Designing an antibody against adenylyl-sulfate kinase

The binder covers a patch of helices and neighbouring loops on adenylyl-sulfate kinase from an Acidobacteriota bacterium, a surface that mixes hydrophobic and charged side chains. The binder is an antibody Fv, and its residues are marked heavy or light, numbered sequentially along each chain. All structures, contacts and rankings here are computed predictions rather than laboratory measurements.

Target sequence: MTGGNPHSAHHLGEAGAGNGPGWVFWITGLAGAGKTTIARSFFSIWVQRYPLSLLLDGEDLRRVVMPEAGFSLADRLECARRYGLLCKLLSEQGLNVVIATISMFEQCRRWNRTNLPHYFEVYLRAPIETLVERDQKGLYSGQSGATLVVGKDLPCEYPSNSDLTIDNDGVRTPEEIAEFLLQEALTGIRQTRGEQ

Starting design: VH: QVQLVQSGAEVKKPGSSVKVSCKASGGSINDYAPSWVRQAPGQGLEWMGGIFDWYGKPNYAQKFQGRVTITADESTSTAYMELSSLRSEDTAVYYCARRVRNLMLRYFWGQGTLVTVSS VL: DIVMTQSPDSLAVSLGERATINCKSSQSLSYGGGKNNNLAWYQQKPGQPPKLLIYWAKFRASGVPDRFSGSGSGTDFTLTISSLQAEDVAVYYCQQHFKPPYTFGQGTKVEIK

Modelled complex:
């Protein structure tokens, strides 16, 4: 038997080391808020410490779990339901999950908080003015011809009680935000171990 | 610190109904997934029901199906359990348990509410 | 419904000695592999609500002394008190959180011999 070094996991409550359900880092926000970029940056540092981890993105996931889905409110809600269920299945088998998704429904966040064993919700916030200034695809201006844009054409339910809210207004780099997120996540995990 | 405070003890006649409330106080509660558990005198814990479904529909133990209604009011941070058609066997301490939003814990328990069903 | 069965119903143990409580479920409490089992252990003292001791079969809740440990997988689970203290006199319950209804075992009363 080769004995690896499972105890080098930096004093965390063994998240992702096969000793308990995995953590789900649910990174939500409007299109253009930087979810995919921040999720990738965070994952790149997280996975070095906790290799039993997956990175998921709602755009990729919808092609797999609901390929016929459009962008209506009903289709987006069903996608969000399936993303939560998938995260549950993975987490209960000990995998950590970083997921970037719009999925801005209180119903979804409530279900996640109730049903996911270990859940860390991140709201990436950008003012609508900032999103319009960043609008490379013309989504918010209407120049692309796109319809059913959440926060413009469709209502959304902004998070009011996420574990972490990050203003992504361009002041910090993605790497700086990812390191901040890591520090907050580690603090929250330690609190789960002994802060009750 | 968050506390779950339940309504006071009640004495009820057979055939009537009881509605027990469970309010979060002393902080913010971010999880509105109430569960209800009861314990008859000298007996074990018995899970009654809770709200976990995507669509907010309660799940009830089969024994209580048709007699129990569990609801929650997010605006007042209060959960309710109503048990109808009471019998003497329903004499018990009724506990609410609610998940606190977190990185931390499954259930936070109320102090219990004694419901006595007697003629 | 998943039936949870504890043994023994009561247990008398001398101070400082080991107490062992078993819990069996009528079906597996994990998805494949058997490593992560959604089972909780509670301690209940007279006149008090239950207190969570162990979650996911083997993880101690915040503030729970090291003498409490959980083990087991699949359908067979154990709560161990390595060195019984006077304050550990209580009734202990297992509960499955795998699927609703989230059923309890019947309880095990632990007493000082």
């Amino acid at each position: 038997m080769t004995g690896g070094n499972p105890h080098s996991a930096h004093h965390l409550g063994e998240a992702g080391a096969g000793n308990g359900p995995g953590w789900v880092f649910w990174i939500t926000g409007l299109a253009g808020a930087g979810k995919t970029t921040i999720a990738r940056s965070f994952f790149s540092i997280w996975v070095q410490r906790y290799p039993l981890s997956l990175l998921l993105d709602g755009e990729d996931l919808r092609r797999v779990v609901m390929p016929e889905a459009g962008f209506s409110l009903a289709d987006r809600l069903e996608c969000a339901r399936r993303y939560g269920l998938l995260c549950k299945l993975l987490s209960e088998q000990g995998l950590n999950v970083v997921i970037a998704t719009i999925s801005m429904f209180e119903q979804c966040r409530r279900w996640n908080r109730t049903n996911l064993p270990h859940y860390f919700e991140v709201y990436l916030r950008a003012p609508i003015e900032t999103l319009v200034e960043r609008d490379q695809k013309g989504l918010y201006s209407g120049q692309s011809g796109a319809t059913l844009v959440v926060g413009k054409d469709l209502p959304c339910e902004y998070p009011s009680n996420s574990d972490l809210t990050i203003d992504n207004d361009g002041v910090r780099t993605p790497e700086e935000i990812a390191e901040f997120l890591l520090q907050e996540a580690l603090t929250g995990i330690r609190q789960t171990r002994g802060e009750q | 610190q968050v506390q779950l405070v339940q309504s006071g003890a009640e004495v009820k006649k057979p055939g009537s109904s009881v509605k027990v409330s469970c309010k979060a106080s002393g902080g913010s509660i971010n999880d509105y997934a109430p569960s209800w558990v009861r314990q008859a005198p000298g007996q074990g814990l018995e899970w009654m029901g809770g709200i976990f479904d995507w669509y907010g529909k309660p799940n009830y133990a089969q024994k209580f199906q048709g007699r129990v209604t569990i609801t929650a009011d997010e605006s007042t941070s209060t959960a309710y359990m109503e048990l109808s058609s009471l019998r003497s066997e329903d004499t018990a301490v009724y506990y609410c348990a609610r998940r606190v939003r977190n990185l931390m814990l499954r259930y936070f328990w109320g102090q219990g509410t004694l419901v006595t069903v007697s003629s | 419904d998943i039936v949870m069965t504890q043994s023994p119903d009561s247990l008398a143990v001398s101070l400082g000695e080991r107490a062992t409580i078993n819990c069996k479920s009528s079906q597996s409490l994990s998805y494949g592999g058997g490593k992560n089992n959604n089972l909780a252990w509670y301690q209940q003292k007279p006149g008090q609500p239950p207190k969570l001791l162990i979650y996911w079969a083997k993880f101690r809740a915040s503030g729970v002394p090291d003498r409490f440990s959980g083990s087991g997988s699949g359908t067979d689970f154990t709560l161990t008190i390595s060195s019984l203290q006077a304050e550990d006199v209580a009734v202990y319950y297992c509960q499955q959180h795998f699927k609703p209804p989230y059923t309890f075992g019947q309880g095990t009363k632990v007493e000082i011999k």

Each trial mutates the template, meaning the best design so far, and is compared with it.

1. Q: Heavy Arg101 forms a salt bridge with target Asp163 and hydrogen-bonds to the backbone of Asn161 and Ser162, while heavy Met104 grazes target Thr192. What do heavy R101W and M104K do together?

A: The design ranks about the same, and the template stays. Neither new residue holds a contact, though heavy Tyr55 now rests on target Arg81. The arginine's bonds seem either dispensable or compensated.

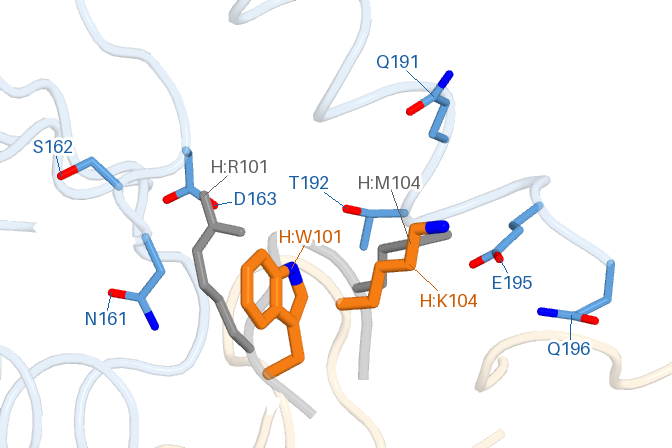
Heavy R101W and M104K near target Asn161, Asp163 and Thr192, with old side chains gray, new ones orange and target residues blue. Dashes in these pictures mark polar contacts in a single prediction; the description keeps to bonds found in a majority of the models.

2. Q: Heavy Leu103 only brushes target Tyr119. What happens when heavy L103G removes its side chain?

A: The ranking is essentially unchanged, so the template remains. Glycine makes no lasting contact, and the leucine probably contributes little at this stage.

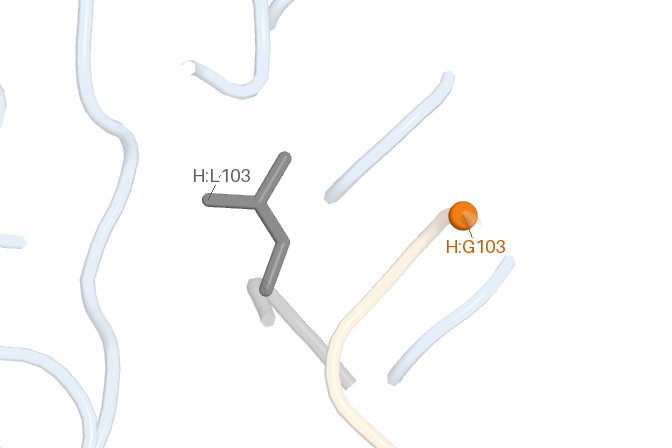
Heavy L103G, with the old binder laid onto the new pose and no target residue near enough to draw.

3. Q: Heavy Arg99 hydrogen-bonds to the backbone of target Arg113 and Thr114 and lies against Thr114. How does heavy R99K fare?

A: It ranks better and becomes the template. Lysine keeps those contacts, while heavy Asp31 gains a salt bridge with target Arg113 and heavy Arg101 stops packing against target Asn161. The slimmer cation may let neighbouring residues settle more favorably.

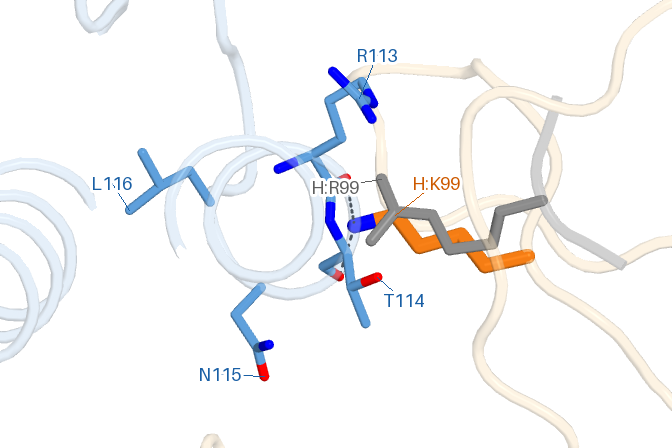
Heavy R99K beside target Arg113, Thr114, Asn115 and Leu116.

4. Q: Heavy Phe52 hydrogen-bonds through its backbone to target Trp111 and Asn115. What follows from heavy F52I?

A: This variant ranks far worse and is dropped. It cannot be placed reliably on the target, so its contacts are unknown. Isoleucine branches close to the backbone and may disturb the loop shape those bonds require.

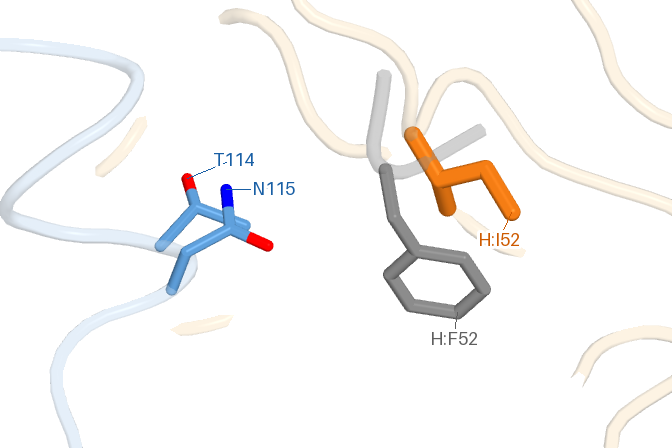
Heavy F52I beside target Thr114 and Asn115.

5. Q: Starting again from heavy Phe52 and its backbone bonds, what does heavy F52Y do?

A: It ranks about level with the template and is not adopted. Tyrosine keeps the bonds and leans on target Thr114, while heavy Asp31 loses its salt bridge. Taken with the isoleucine result, this suggests that the position needs an aromatic ring.

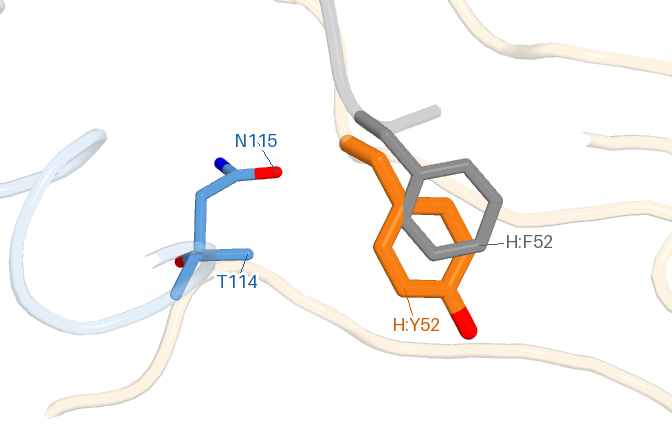
Heavy F52Y beside target Thr114 and Asn115.

6. Q: Heavy Trp54 nestles among target Leu77, Ala80, Arg81, Gln107, Cys108 and Trp111, with its backbone bonded to Gln107. What comes of heavy W54F?

A: The design ranks better, and the mutation joins the template. Phenylalanine preserves the same contacts, and heavy Tyr55 now meets target Leu77 and hydrogen-bonds to Glu78. The smaller ring plausibly suits this largely hydrophobic pocket between helices while letting its neighbour approach.

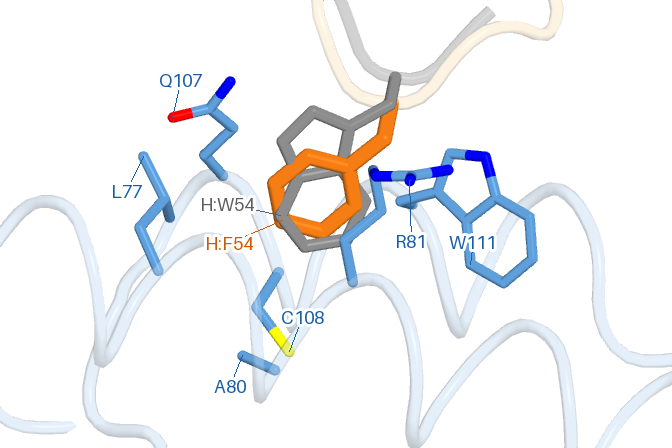
Heavy W54F among target Leu77, Arg81, Gln107 and Trp111.

7. Q: Light Tyr31 lies across target Leu89, Glu92 and Gln93. How does light Y31S compare?

A: It ranks worse, so tyrosine stays. Serine just skims target Glu92 and is probably too short to cover the helix surface as the ring does.

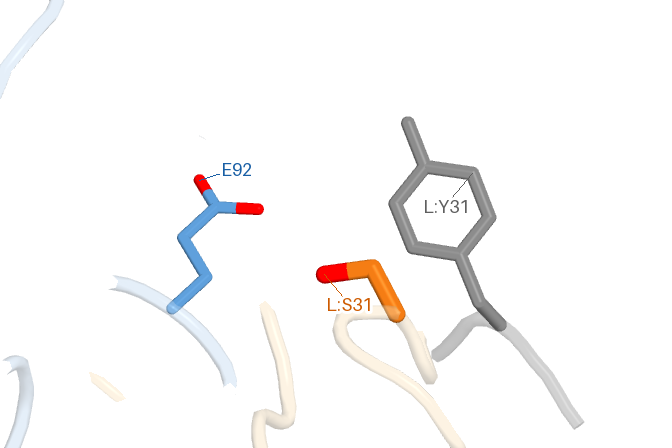
Light Y31S near target Glu92, with the old binder laid onto the new pose.

8. Q: Heavy Phe54 occupies the pocket around target Trp111, and heavy Asn102 rests against target Arg113. What is the effect of heavy F54N with N102K?

A: Together they rank worse, and neither is kept. Heavy Asn54 has no persistent contact, while heavy Lys102 forms a salt bridge with target Asp163. Heavy Tyr55 shifts toward target Gln107 and Trp111, losing its bond to Glu78. Removing the ring from the pocket is the likely cost, although neither mutation is tested alone.

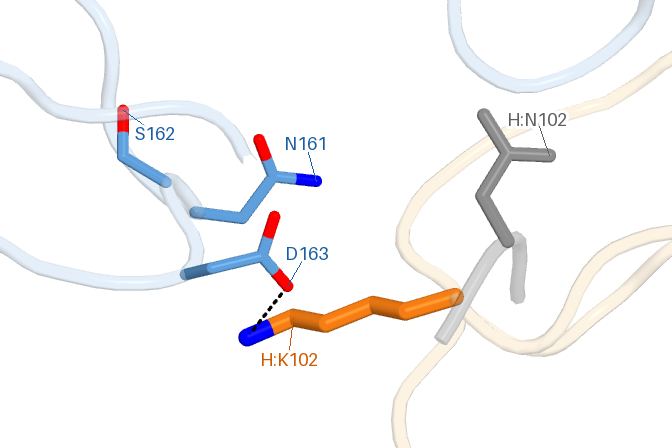
Heavy N102K near target Asn161, Ser162 and Asp163, with the old binder laid onto the new pose.

9. Q: Heavy Tyr32 lightly touches target Arg110, and light Tyr31 covers target Leu89, Glu92 and Gln93. What if heavy Y32I accompanies light Y31S?

A: The pair ranks far worse and is discarded. Isoleucine still grazes target Arg110, and serine has no stable contact. Since light Y31S alone costs less, heavy Y32I appears to add a penalty, which its own contacts do not explain.

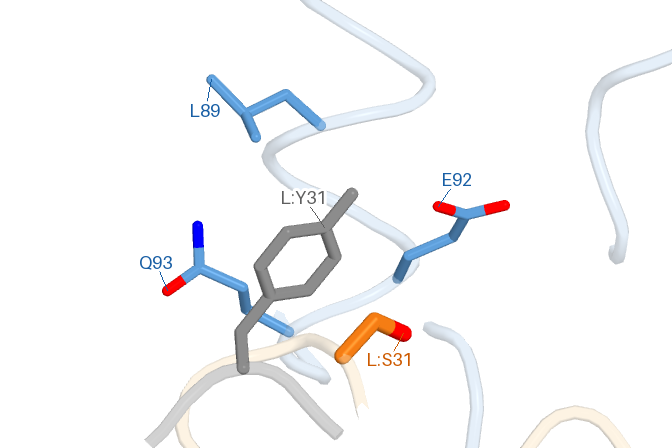
Light Y31S beside target Leu89, Glu92 and Gln93.

10. Q: Heavy Tyr55 presses against target Leu77 and Arg81 and hydrogen-bonds to Glu78. Where does heavy Y55Q rank?

A: It ranks worse, leaving the template as it is. Glutamine makes only a glancing contact with target Gln107. It can form hydrogen bonds, but apparently cannot replace the ring's broad packing surface.

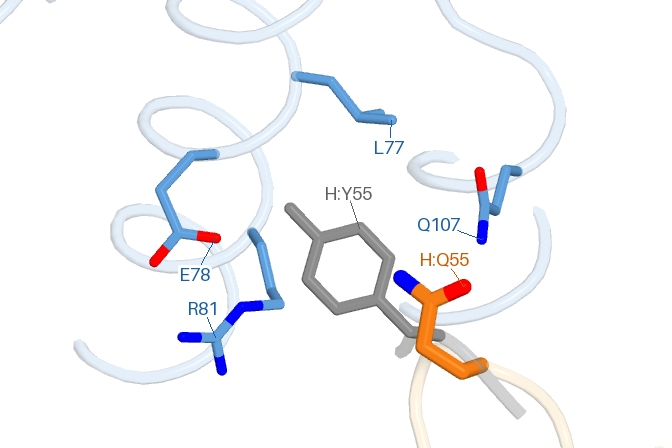
Heavy Y55Q near target Leu77, Glu78, Arg81 and Gln107.

11. Q: With heavy Tyr55 still against target Leu77, Glu78 and Arg81, what about heavy Y55L?

A: Leucine ranks far worse and is set aside. No dependable binding pose emerges. As neither a polar nor an aliphatic replacement matches it, tyrosine probably serves here by combining a flat ring with a hydroxyl.

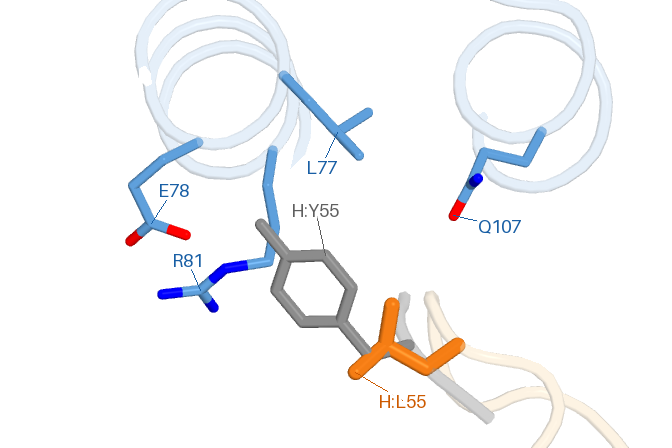
Heavy Y55L near target Leu77, Glu78, Arg81 and Gln107.

12. Q: Heavy Asp53 makes only marginal contact with target Trp111. What does heavy D53I change?

A: The result ranks far worse, and aspartate is retained. The pose is too uncertain to read contacts from. Aspartate often stabilizes turns, so it may shape the loop carrying heavy Phe52, Phe54 and Tyr55.

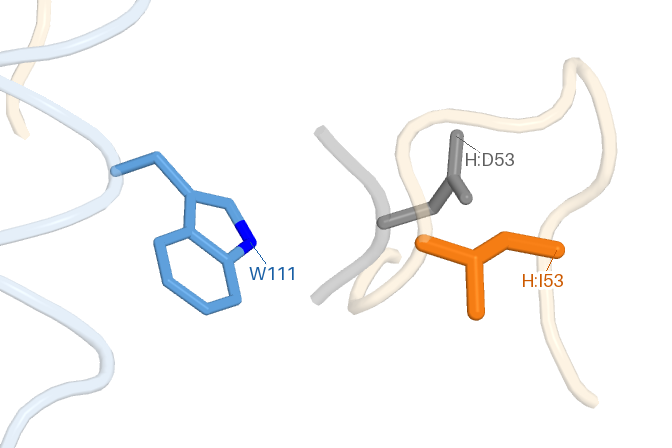
Heavy D53I near target Trp111, with the variant laid onto the earlier design's pose.

13. Q: Heavy Leu105 has no regular contact with the target, and light Lys58 just reaches target Asn19. How do heavy L105D and light K58R fare?

A: They rank better, and both enter the template. Light Arg58 hydrogen-bonds to target Asn19. Heavy Asp105 makes no lasting contact, but heavy Leu103 now settles against target Thr192. Arginine's reach or a shift in the heavy loop could be responsible, and this trial cannot separate them.

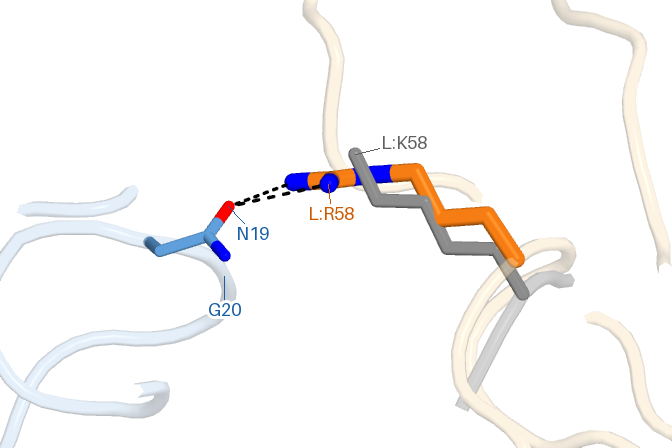
Light K58R beside target Asn19 and Gly20.

14. Q: Light Phe59 sits against target Asn19 and Gly20. What does adding a hydroxyl through light F59Y do?

A: The design ranks worse, so phenylalanine remains. Tyrosine keeps the packing and hydrogen-bonds to the backbone of target Gly20, but light Arg58 loses its bond to target Asn19. The new bond may be worth less than the lost one.

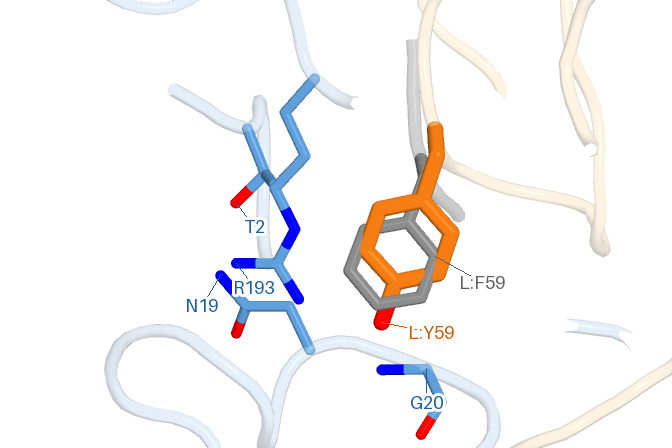
Light F59Y near target Thr2, Asn19, Gly20 and Arg193.

15. Q: Light Trp56 spans target Pro21, Glu92 and Pro117. What results from light W56M?

A: It ranks far worse and is not carried forward. Of those contacts, methionine keeps only Pro21. A narrow, flexible side chain probably cannot bridge these separate target segments as the broad indole ring does.

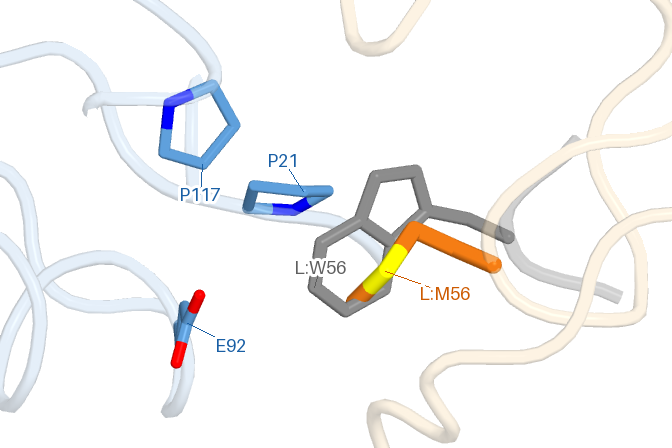
Light W56M among target Pro21, Glu92 and Pro117.

The best design is the template from trial 13, carrying heavy W54F, R99K and L105D with light K58R. It ranks far better than the start, and its interface is predicted with moderate confidence.

Final design: VH: QVQLVQSGAEVKKPGSSVKVSCKASGGSINDYAPSWVRQAPGQGLEWMGGIFDFYGKPNYAQKFQGRVTITADESTSTAYMELSSLRSEDTAVYYCARKVRNLMDRYFWGQGTLVTVSS VL: DIVMTQSPDSLAVSLGERATINCKSSQSLSYGGGKNNNLAWYQQKPGQPPKLLIYWARFRASGVPDRFSGSGSGTDFTLTISSLQAEDVAVYYCQQHFKPPYTFGQGTKVEIK

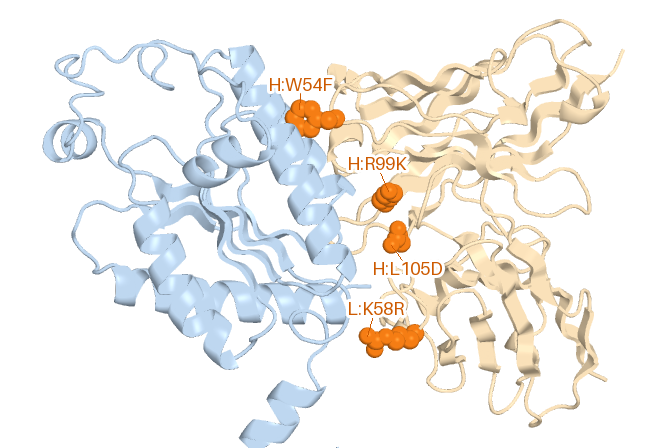
The final complex, with the target pale blue, the binder pale orange and side chains that differ from the start as orange spheres.

Against this target, the predictions favor aromatic side chains in two regions. On the heavy side, phenylalanine is preferred to tryptophan at position 54, in the pocket by target Leu77 and Trp111, with heavy Tyr55 reaching target Glu78. Their loop appears to need phenylalanine or tyrosine at heavy 52 and prefers aspartate to isoleucine at heavy 53. In the other region, light Tyr31 covers target Leu89 and Gln93, and light Trp56 bridges target Pro21, Glu92 and Pro117.

Around these anchors, the predictions favor lysine at heavy 99, phenylalanine at light 59, and light Arg58 together with heavy Asp105. Heavy 101, 103 and 104 look tolerant, at least in the starting design. The changes to avoid are replacing the anchoring rings with non-aromatic side chains, adding a hydrogen bond at a neighbour's expense, and treating a residue as free to vary merely because it hardly meets the target.